The surface this binder covers on the transcription termination/antitermination protein NusG spans helices, strands and loops, with exposed aromatic rings lying beside arginines and other polar groups. The binder, a 71-residue minibinder, lays its second and third helices across this patch.

Target sequence: MSEAHWYVVHTYSGYENKVKVDIEKTIENRNLQDQILEVSVPLESVIELKNGVEKKADKKMFPGYVLIHMIMNDDTWYVVRNTRGVTGFVGPGSKPVPLTEDEMASLGFRNEEVIVDFEVGDTVVVISGAWKDTVGAIKSINEGKKSITINVEMFGRETPVELNFNEIKKM

Starting binder: NEYERIRDRFIALMESDSDDLEAVIDELFDLNQELGDVEYRGGLSPESREAYNALYEAIVAFTYELMARLQ

The predicted pose of the binder on its target:
Amino acid sequence: MSEAHWYVVHTYSGYENKVKVDIEKTIENRNLQDQILEVSVPLESVIELKNGVEKKADKKMFPGYVLIHMIMNDDTWYVVRNTRGVTGFVGPGSKPVPLTEDEMASLGFRNEEVIVDFEVGDTVVVISGAWKDTVGAIKSINEGKKSITINVEMFGRETPVELNFNEIKKM
Amino acid sequence: NEYERIRDRFIALMESDSDDLEAVIDELFDLNQELGDVEYRGGLSPESREAYNALYEAIVAFTYELMARLQ
């Protein structure tokens, strides 16, 4: 009852961002931030050649769909369903059915939680950035920031350096 | 009688042959909102819900057709 889930909402093509903005305005106007937590139009980055130059562009992963992290009740349903451009929630008989964890993974929808096998004391090598090729033991792990700290020796002194998970590789 | 009013307005929009497709789509959005209001109020028999669902599907299908013509 008080748990939020991810729901799929169908819109007319081209209305995804308008729907997102309008729902976000209604959330603010009615103070629904505790019940409708996030409205997402998932994008994927692609590289396009434009006039012979590579350019990053964002493309909609699911044209005609918006994903909403929300507590489902009659009032939140009404806010979403009656937003202009929304045709309804995806589900059997238009009944809202929350996404399962497997469905979230299959859609490639990003979940900010990352499962890592790093432990304090593990030896890692830095694979990118200013500290590239530096080897060190993990001093601490911050899963919330998705970072670790190693000590790096500089001029005979140990200096703590914070690195993102994607900047390191377990040895 | 609310079903018949919405249905009759939808039929009128389909038959209007208007060149202002954006205006027609806006009215179809209004009808879709009225359908959502009906569902929010609840109390529909299974037969009435089935009829409203069929009307909803028809309105959505026609709206898609008009949007394709705008491209």

Every structure and binding outcome here is computed, and none has been measured. Mutations are always in the binder, and each candidate is compared with its parent, the best design so far.

## Candidate 1: Val60Ser

Q: Does Val60Ser, in helix 3, give this binder better affinity than the parent has?

A: No, predicted affinity is far poorer. Val60 rests against target Thr87, whereas the serine version cannot be placed reliably on the target. A smaller, polar side chain probably gives up useful nonpolar packing, so valine stays.

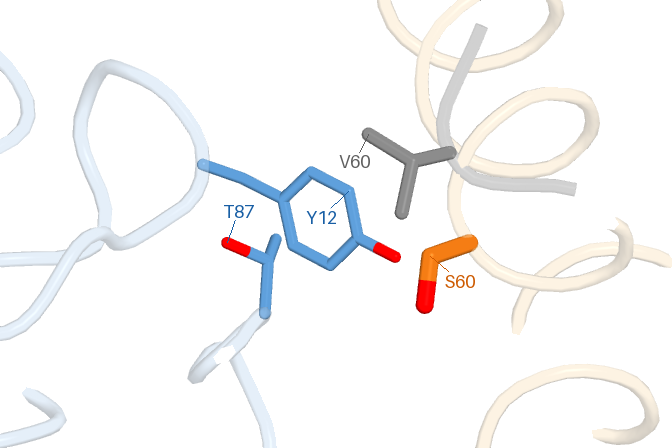
Val60Ser beside target Tyr12 and Thr87, with the old side chain in gray, the new one in orange and target residues in blue. Only one of the repeated predictions is pictured each time, with dashes for its possible hydrogen bonds; some don't hold up in repeat predictions, and the text doesn't count them.

## Candidate 2: Leu35Ile

Q: What is your view: does Leu35Ile, in helix 2, make the binder stick better?

A: Yes, it improves predicted binding. Both side chains only graze target Arg81. Nearby, binder Asp37 gains packing against target Tyr78, while binder Asn32 loses its side-chain hydrogen bonds to target Arg81 and the Val86 backbone. This exchange does not clearly explain the gain. Ile35 is carried forward.

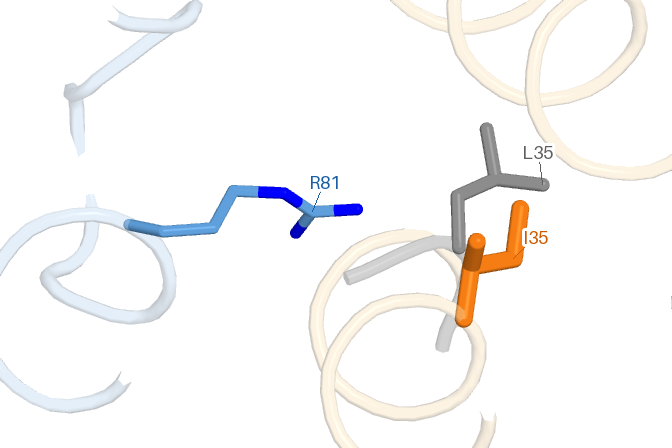
Leu35Ile beside target Arg81.

## Candidate 3: Phe29Tyr

Q: Does Phe29Tyr, in helix 2, strengthen or weaken the complex?

A: It weakens the modelled complex greatly. Phe29 nestles against target Tyr12, Tyr15 and Arg84, but with tyrosine no dependable binding arrangement emerges. The only addition is a hydroxyl, which may be hard to accommodate among those side chains. The parent stands.

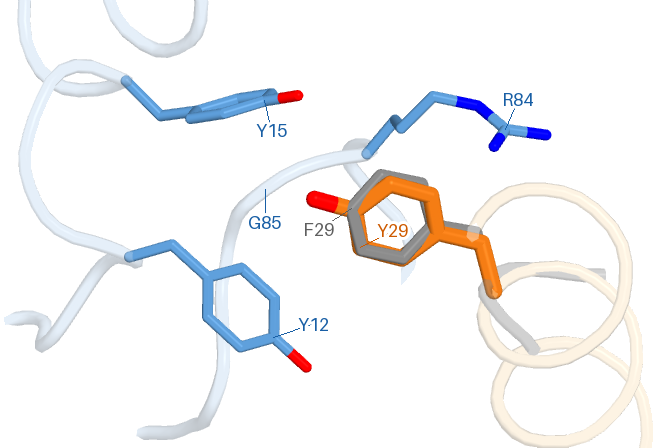
Phe29Tyr among target Tyr12, Tyr15, Arg84 and Gly85.

## Candidate 4: Phe29Arg

Q: Does Phe29Arg help or hurt?

A: It hurts predicted binding severely, and the binder's placement becomes uncertain. Arginine replaces the ring that meets the target's tyrosines and would bring positive charge near target Arg84, both plausible costs. Phe29 is kept.

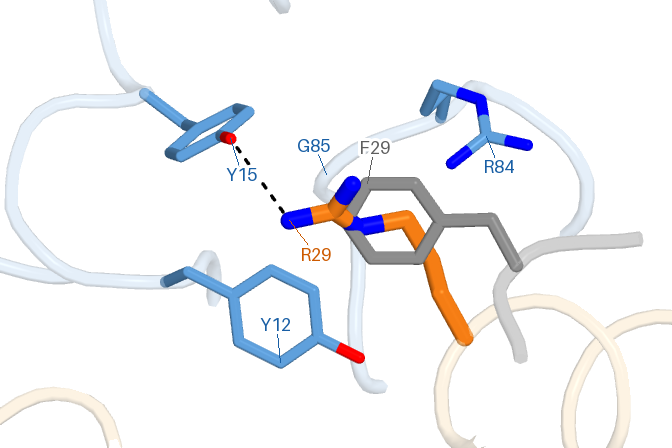
Phe29Arg among target Tyr12, Tyr15, Arg84 and Gly85.

## Candidate 5: Phe29Asp

Q: Does the opposite charge, Phe29Asp, give better affinity than the parent has?

A: No, computed affinity is poorer. Aspartate forms a salt bridge with target Arg84 but gives up the ring's packing, and binder Val60 loses touch with target Tyr12. Binder Tyr64 gains a hydrogen bond to the target's Thr11 backbone. The new polar contacts apparently cannot repay the lost packing, and the mutation is dropped.

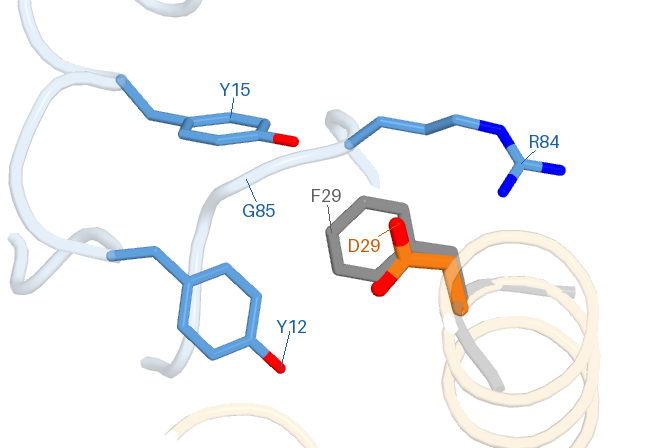
Phe29Asp among target Tyr12, Tyr15, Arg84 and Gly85.

## Candidate 6: Arg49Gln

Q: Would you expect Arg49Gln, in helix 3, to make the binder stick better?

A: No, predicted binding stays roughly where it was. Neither residue makes a lasting contact with the target, which probably explains why removing the charge matters so little. The parent is unchanged.

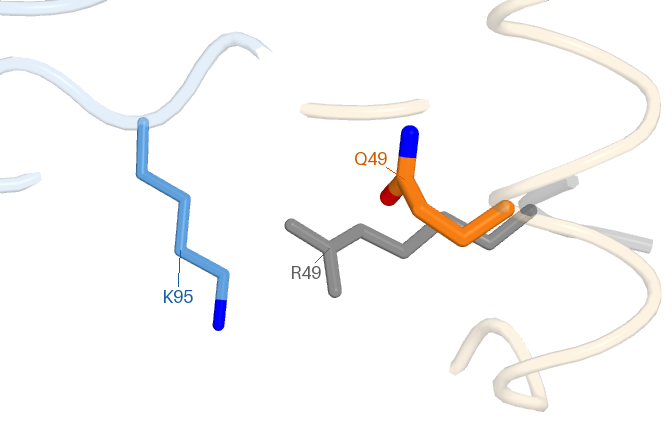
Arg49Gln shown with target Lys95.

## Candidate 7: Gly36Thr

Q: Does Gly36Thr, in helix 2, strengthen or weaken the complex?

A: It strengthens the modelled complex. Glycine hardly reaches target Trp77, Tyr78, Arg81 and Asn82; threonine presses against the first three and hydrogen-bonds to Arg81. Binder Tyr64 also gains a hydrogen bond to the target's Thr11 backbone. Binder Asn32 and Gln33 lose backbone hydrogen bonds and Asp37 loses packing, but filling the space above glycine seems worth that price. Thr36 joins the parent.

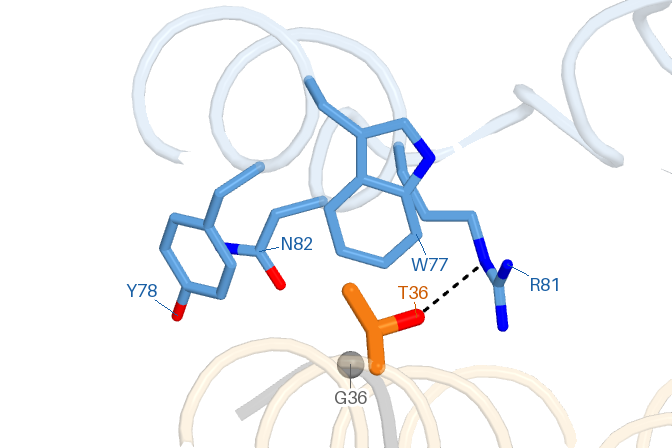
Gly36Thr facing target Trp77, Tyr78, Arg81 and Asn82.

## Candidate 8: Thr36Phe

Q: Does Thr36Phe help or hurt?

A: It hurts badly in the prediction. Threonine offers compact packing and a hydrogen bond to target Arg81, while phenylalanine leaves no trustworthy model of the complex. Its ring cannot make that bond and is probably too large for the space. Threonine remains.

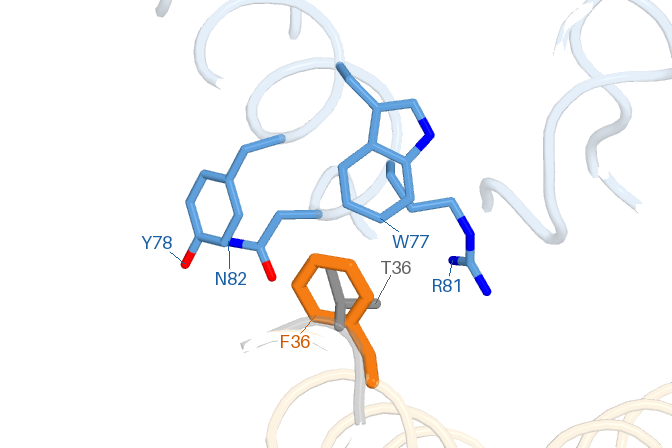
Thr36Phe facing target Trp77, Tyr78, Arg81 and Asn82.

## Candidate 9: Phe29Tyr, Ile35Leu, Tyr64Leu

Q: Do Phe29Tyr and Ile35Leu in helix 2, with Tyr64Leu in helix 3, give better affinity than the parent has?

A: No, predicted affinity is far poorer. Tyr29 touches target Tyr12 and Arg84 but misses Tyr15, and Leu35 loses the glancing contact with target Arg81. Leu64 still meets target Tyr12 but forfeits packing against His10 and hydrogen bonds to His10 and the Thr11 backbone. Binder Asp26 and Asp30 lose bonds to target Arg84, although binder Glu39 and Asn53 gain contacts. Phe29Tyr is suspect from its showing alone, but the blame cannot be divided here. None is kept.

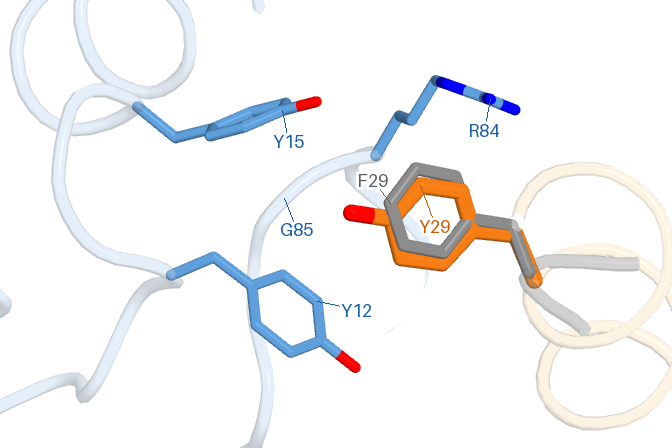
Phe29Tyr from this combination, with target Tyr12, Tyr15, Arg84 and Gly85.

## Candidate 10: Phe29Met, Asn32Gln, Asp37Lys

Q: What do you think: do Phe29Met, Asn32Gln and Asp37Lys, all in helix 2, make the binder stick better?

A: Yes, together they improve predicted binding. Met29, nonpolar and flexible, preserves the packing against target Tyr12, Tyr15 and Arg84. Asn32 has no stable partner in the parent, whereas the longer Gln32 lies against target Tyr12 and hydrogen-bonds to it. Lys37 trades a hydrogen bond with target Tyr78 for packing, and binder Thr36 now also meets target Asn82. No single mutation can claim the credit, and all three are carried forward.

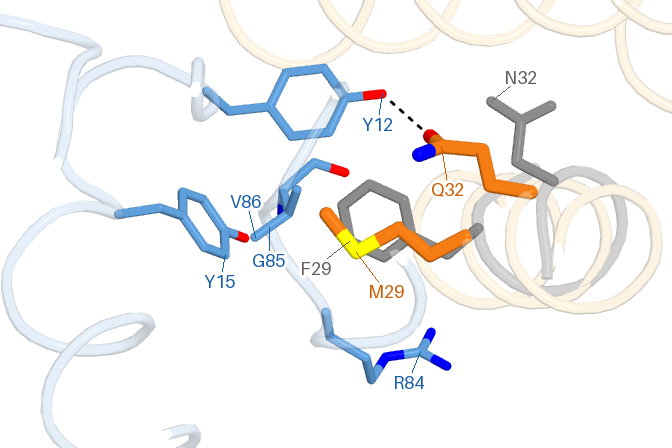
Phe29Met and Asn32Gln with target Tyr12, Tyr15, Arg84, Gly85 and Val86.

## Candidate 11: Asp26Asn

Q: Does Asp26Asn, in helix 2, strengthen or weaken the complex?

A: It is predicted to do neither. The salt bridge to target Arg84 disappears, while the hydrogen bond from the binder's backbone survives. Binder Asp30 also pairs with that arginine, perhaps making this charge dispensable. The parent keeps Asp26.

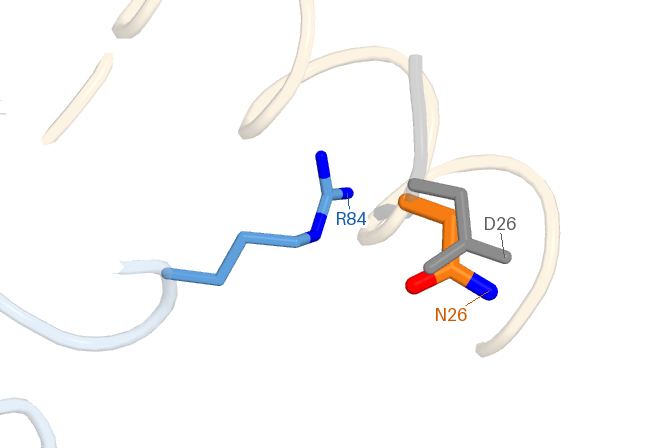
Asp26Asn beside target Arg84.

## Candidate 12: Met67Arg

Q: Does Met67Arg, in helix 3, help or hurt?

A: Neither, as computed binding is about the same. Arginine lies against target Tyr12 and Tyr15 as methionine does, suggesting that either long side chain serves. It adds a hydrogen bond to the target's Ser13 backbone, while binder Tyr64 loses its bond to the target's Thr11 backbone. Met67 stays.

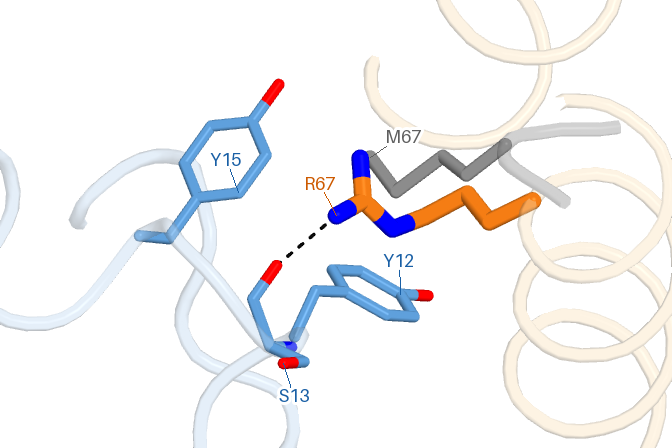
Met67Arg with target Tyr12, Ser13 and Tyr15.

## Candidate 13: Met29Tyr, Asp30Tyr, Thr63Val

Q: Do Met29Tyr and Asp30Tyr in helix 2, with Thr63Val in helix 3, give better affinity than the parent has?

A: No, expected affinity is poorer. Tyr29 retains methionine's packing partners and adds a hydrogen bond to target Tyr15, and Val63 touches target Tyr12 as threonine does. However, Tyr30 abandons the salt bridge to target Arg84, and binder Asp26 and Gln33 lose hydrogen bonds to that same arginine. Loosening this network may be the cost, though the mutations' effects are not separated. The parent stands.

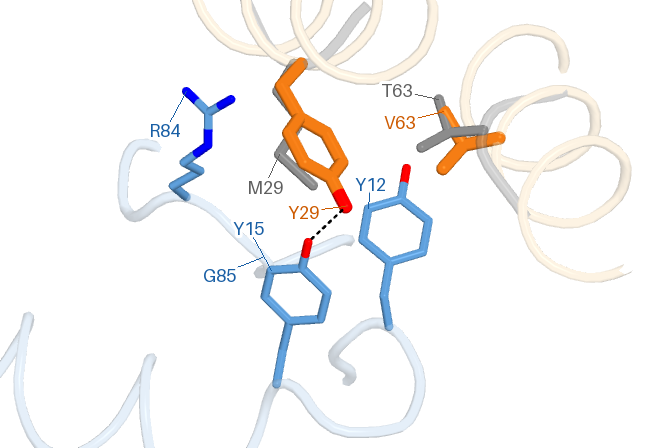
Met29Tyr and Thr63Val with target Tyr12, Tyr15, Arg84 and Gly85.

## Candidate 14: Tyr40Phe, Tyr56Arg, Ile59Thr

Q: In your view, does Tyr40Phe in helix 2, with Tyr56Arg and Ile59Thr in helix 3, make the binder stick better?

A: No, predicted binding is much worse. Phe40 still rests on target Asp74 and Tyr78 but lacks the hydroxyl that bonds to Asp75. Arg56 hydrogen-bonds to the target backbone at Val86 and Thr87, yet loses tyrosine's packing against Thr87 and puts positive charge beside target Arg81. Position 59 has no persistent contact either way, and binder Gln32, Thr36 and Tyr64 also lose interactions. Charge repulsion is a plausible contributor, but it is not tested alone. All three mutations are discarded.

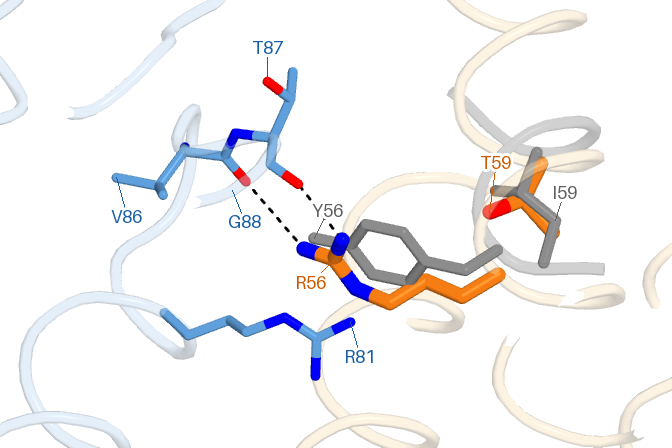
Tyr56Arg and Ile59Thr with target Arg81, Val86, Thr87 and Gly88.

## Candidate 15: Gln32Phe

Q: Does Gln32Phe, in helix 2, strengthen or weaken the complex?

A: It weakens the modelled complex. Glutamine's hydrogen bond and packing with target Tyr12 give way to ring contacts with target Arg81, Val86 and Thr87. Binder Tyr56 lets go of target Thr87 and bonds to Ser94 instead, suggesting that the new ring displaces a useful neighbor. Gln32 is retained.

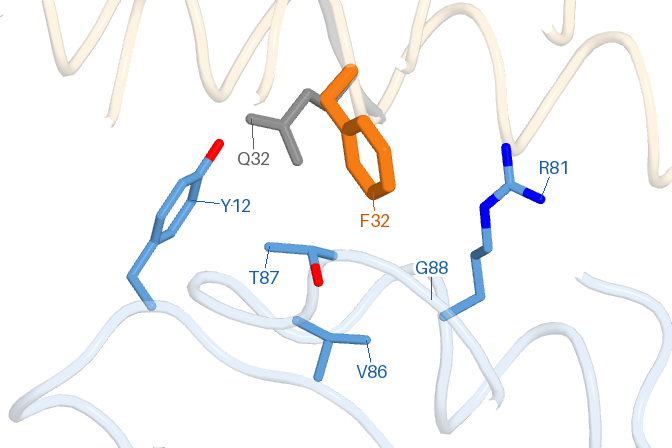
Gln32Phe with target Tyr12, Arg81, Val86, Thr87 and Gly88.

## Candidate 16: Gln33Asn

Q: Does Gln33Asn, in helix 2, help or hurt?

A: It hurts predicted binding greatly. Gln33 leans on target Asn82 and hydrogen-bonds to its backbone and to target Arg84. With asparagine, the binder finds no convincing position. The same amide on a chain one carbon shorter probably cannot span those partners, so glutamine stays.

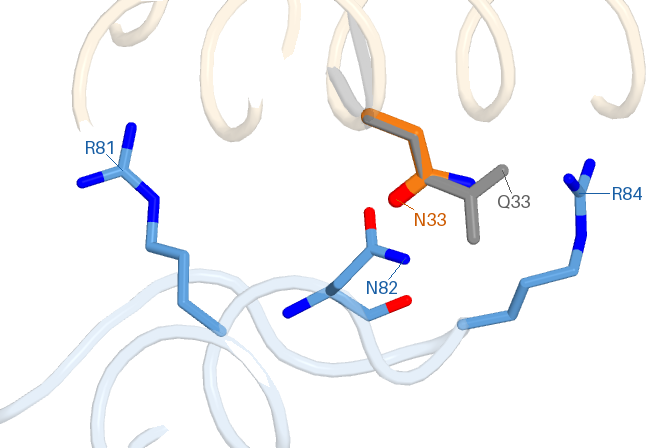
Gln33Asn laid onto the parent's pose, with target Arg81, Asn82 and Arg84.

## Candidate 17: Glu39Gly

Q: Does Glu39Gly, in helix 2, give better affinity than the parent has?

A: No, predicted affinity is poorer. Glu39 forms a salt bridge with target Arg81, whereas glycine merely brushes target Trp77. Binder Thr36 also loses its hydrogen bond to that arginine. These losses likely matter, and glycine may destabilize the helix too. Glu39 is kept.

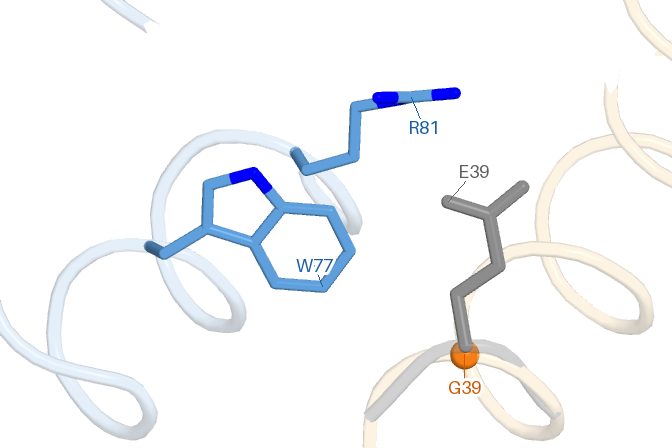
Glu39Gly beside target Trp77 and Arg81.

## What this target wants

The best design is candidate 10, which carries Phe29Met, Asn32Gln, Leu35Ile, Gly36Thr and Asp37Lys. It is predicted to bind far better than the starting binder, and its interface is modelled with confidence.

Final binder: NEYERIRDRFIALMESDSDDLEAVIDELMDLQQEITKVEYRGGLSPESREAYNALYEAIVAFTYELMARLQ

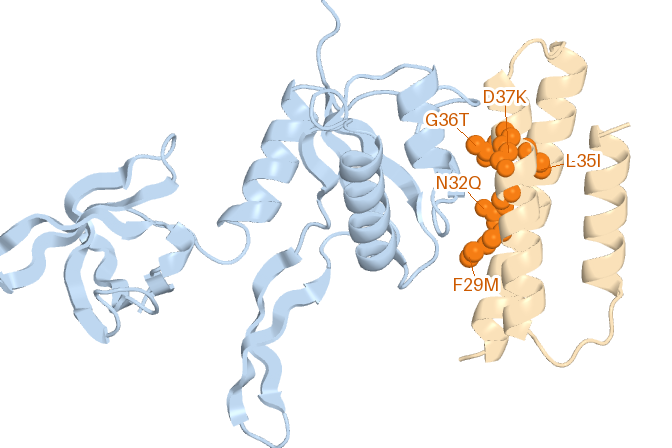
The whole final complex, with the target in pale blue, the binder in pale orange and side chains that differ from the start as orange spheres.

The predictions favor closely fitted packing. Binder position 29 suits a nonpolar side chain, methionine or phenylalanine, against target Tyr12, Tyr15 and Arg84. Position 36 suits compact threonine beside target Trp77, Tyr78 and Arg81. Valine is preferred to serine at 60, and isoleucine to leucine at 35, the latter for reasons the contacts leave unclear.

They also favor acidic and hydrogen-bonding partners around that packing: binder Asp30 and Gln33 for target Arg84, binder Glu39 for target Arg81, and binder Gln32 for target Tyr12. Binder Tyr40, Tyr56 and Tyr64 combine ring contacts with hydrogen bonds and appear worth keeping, although they, like Asp30, are changed only in combinations. Binder positions 26, 49 and 67 tolerate the substitutions tried.

The predictions argue against tyrosine or a charged residue at 29, a bulky ring at 32 or 36, a shortened side chain at 33 or 39 and, more tentatively, positive charge at 56 beside target Arg81.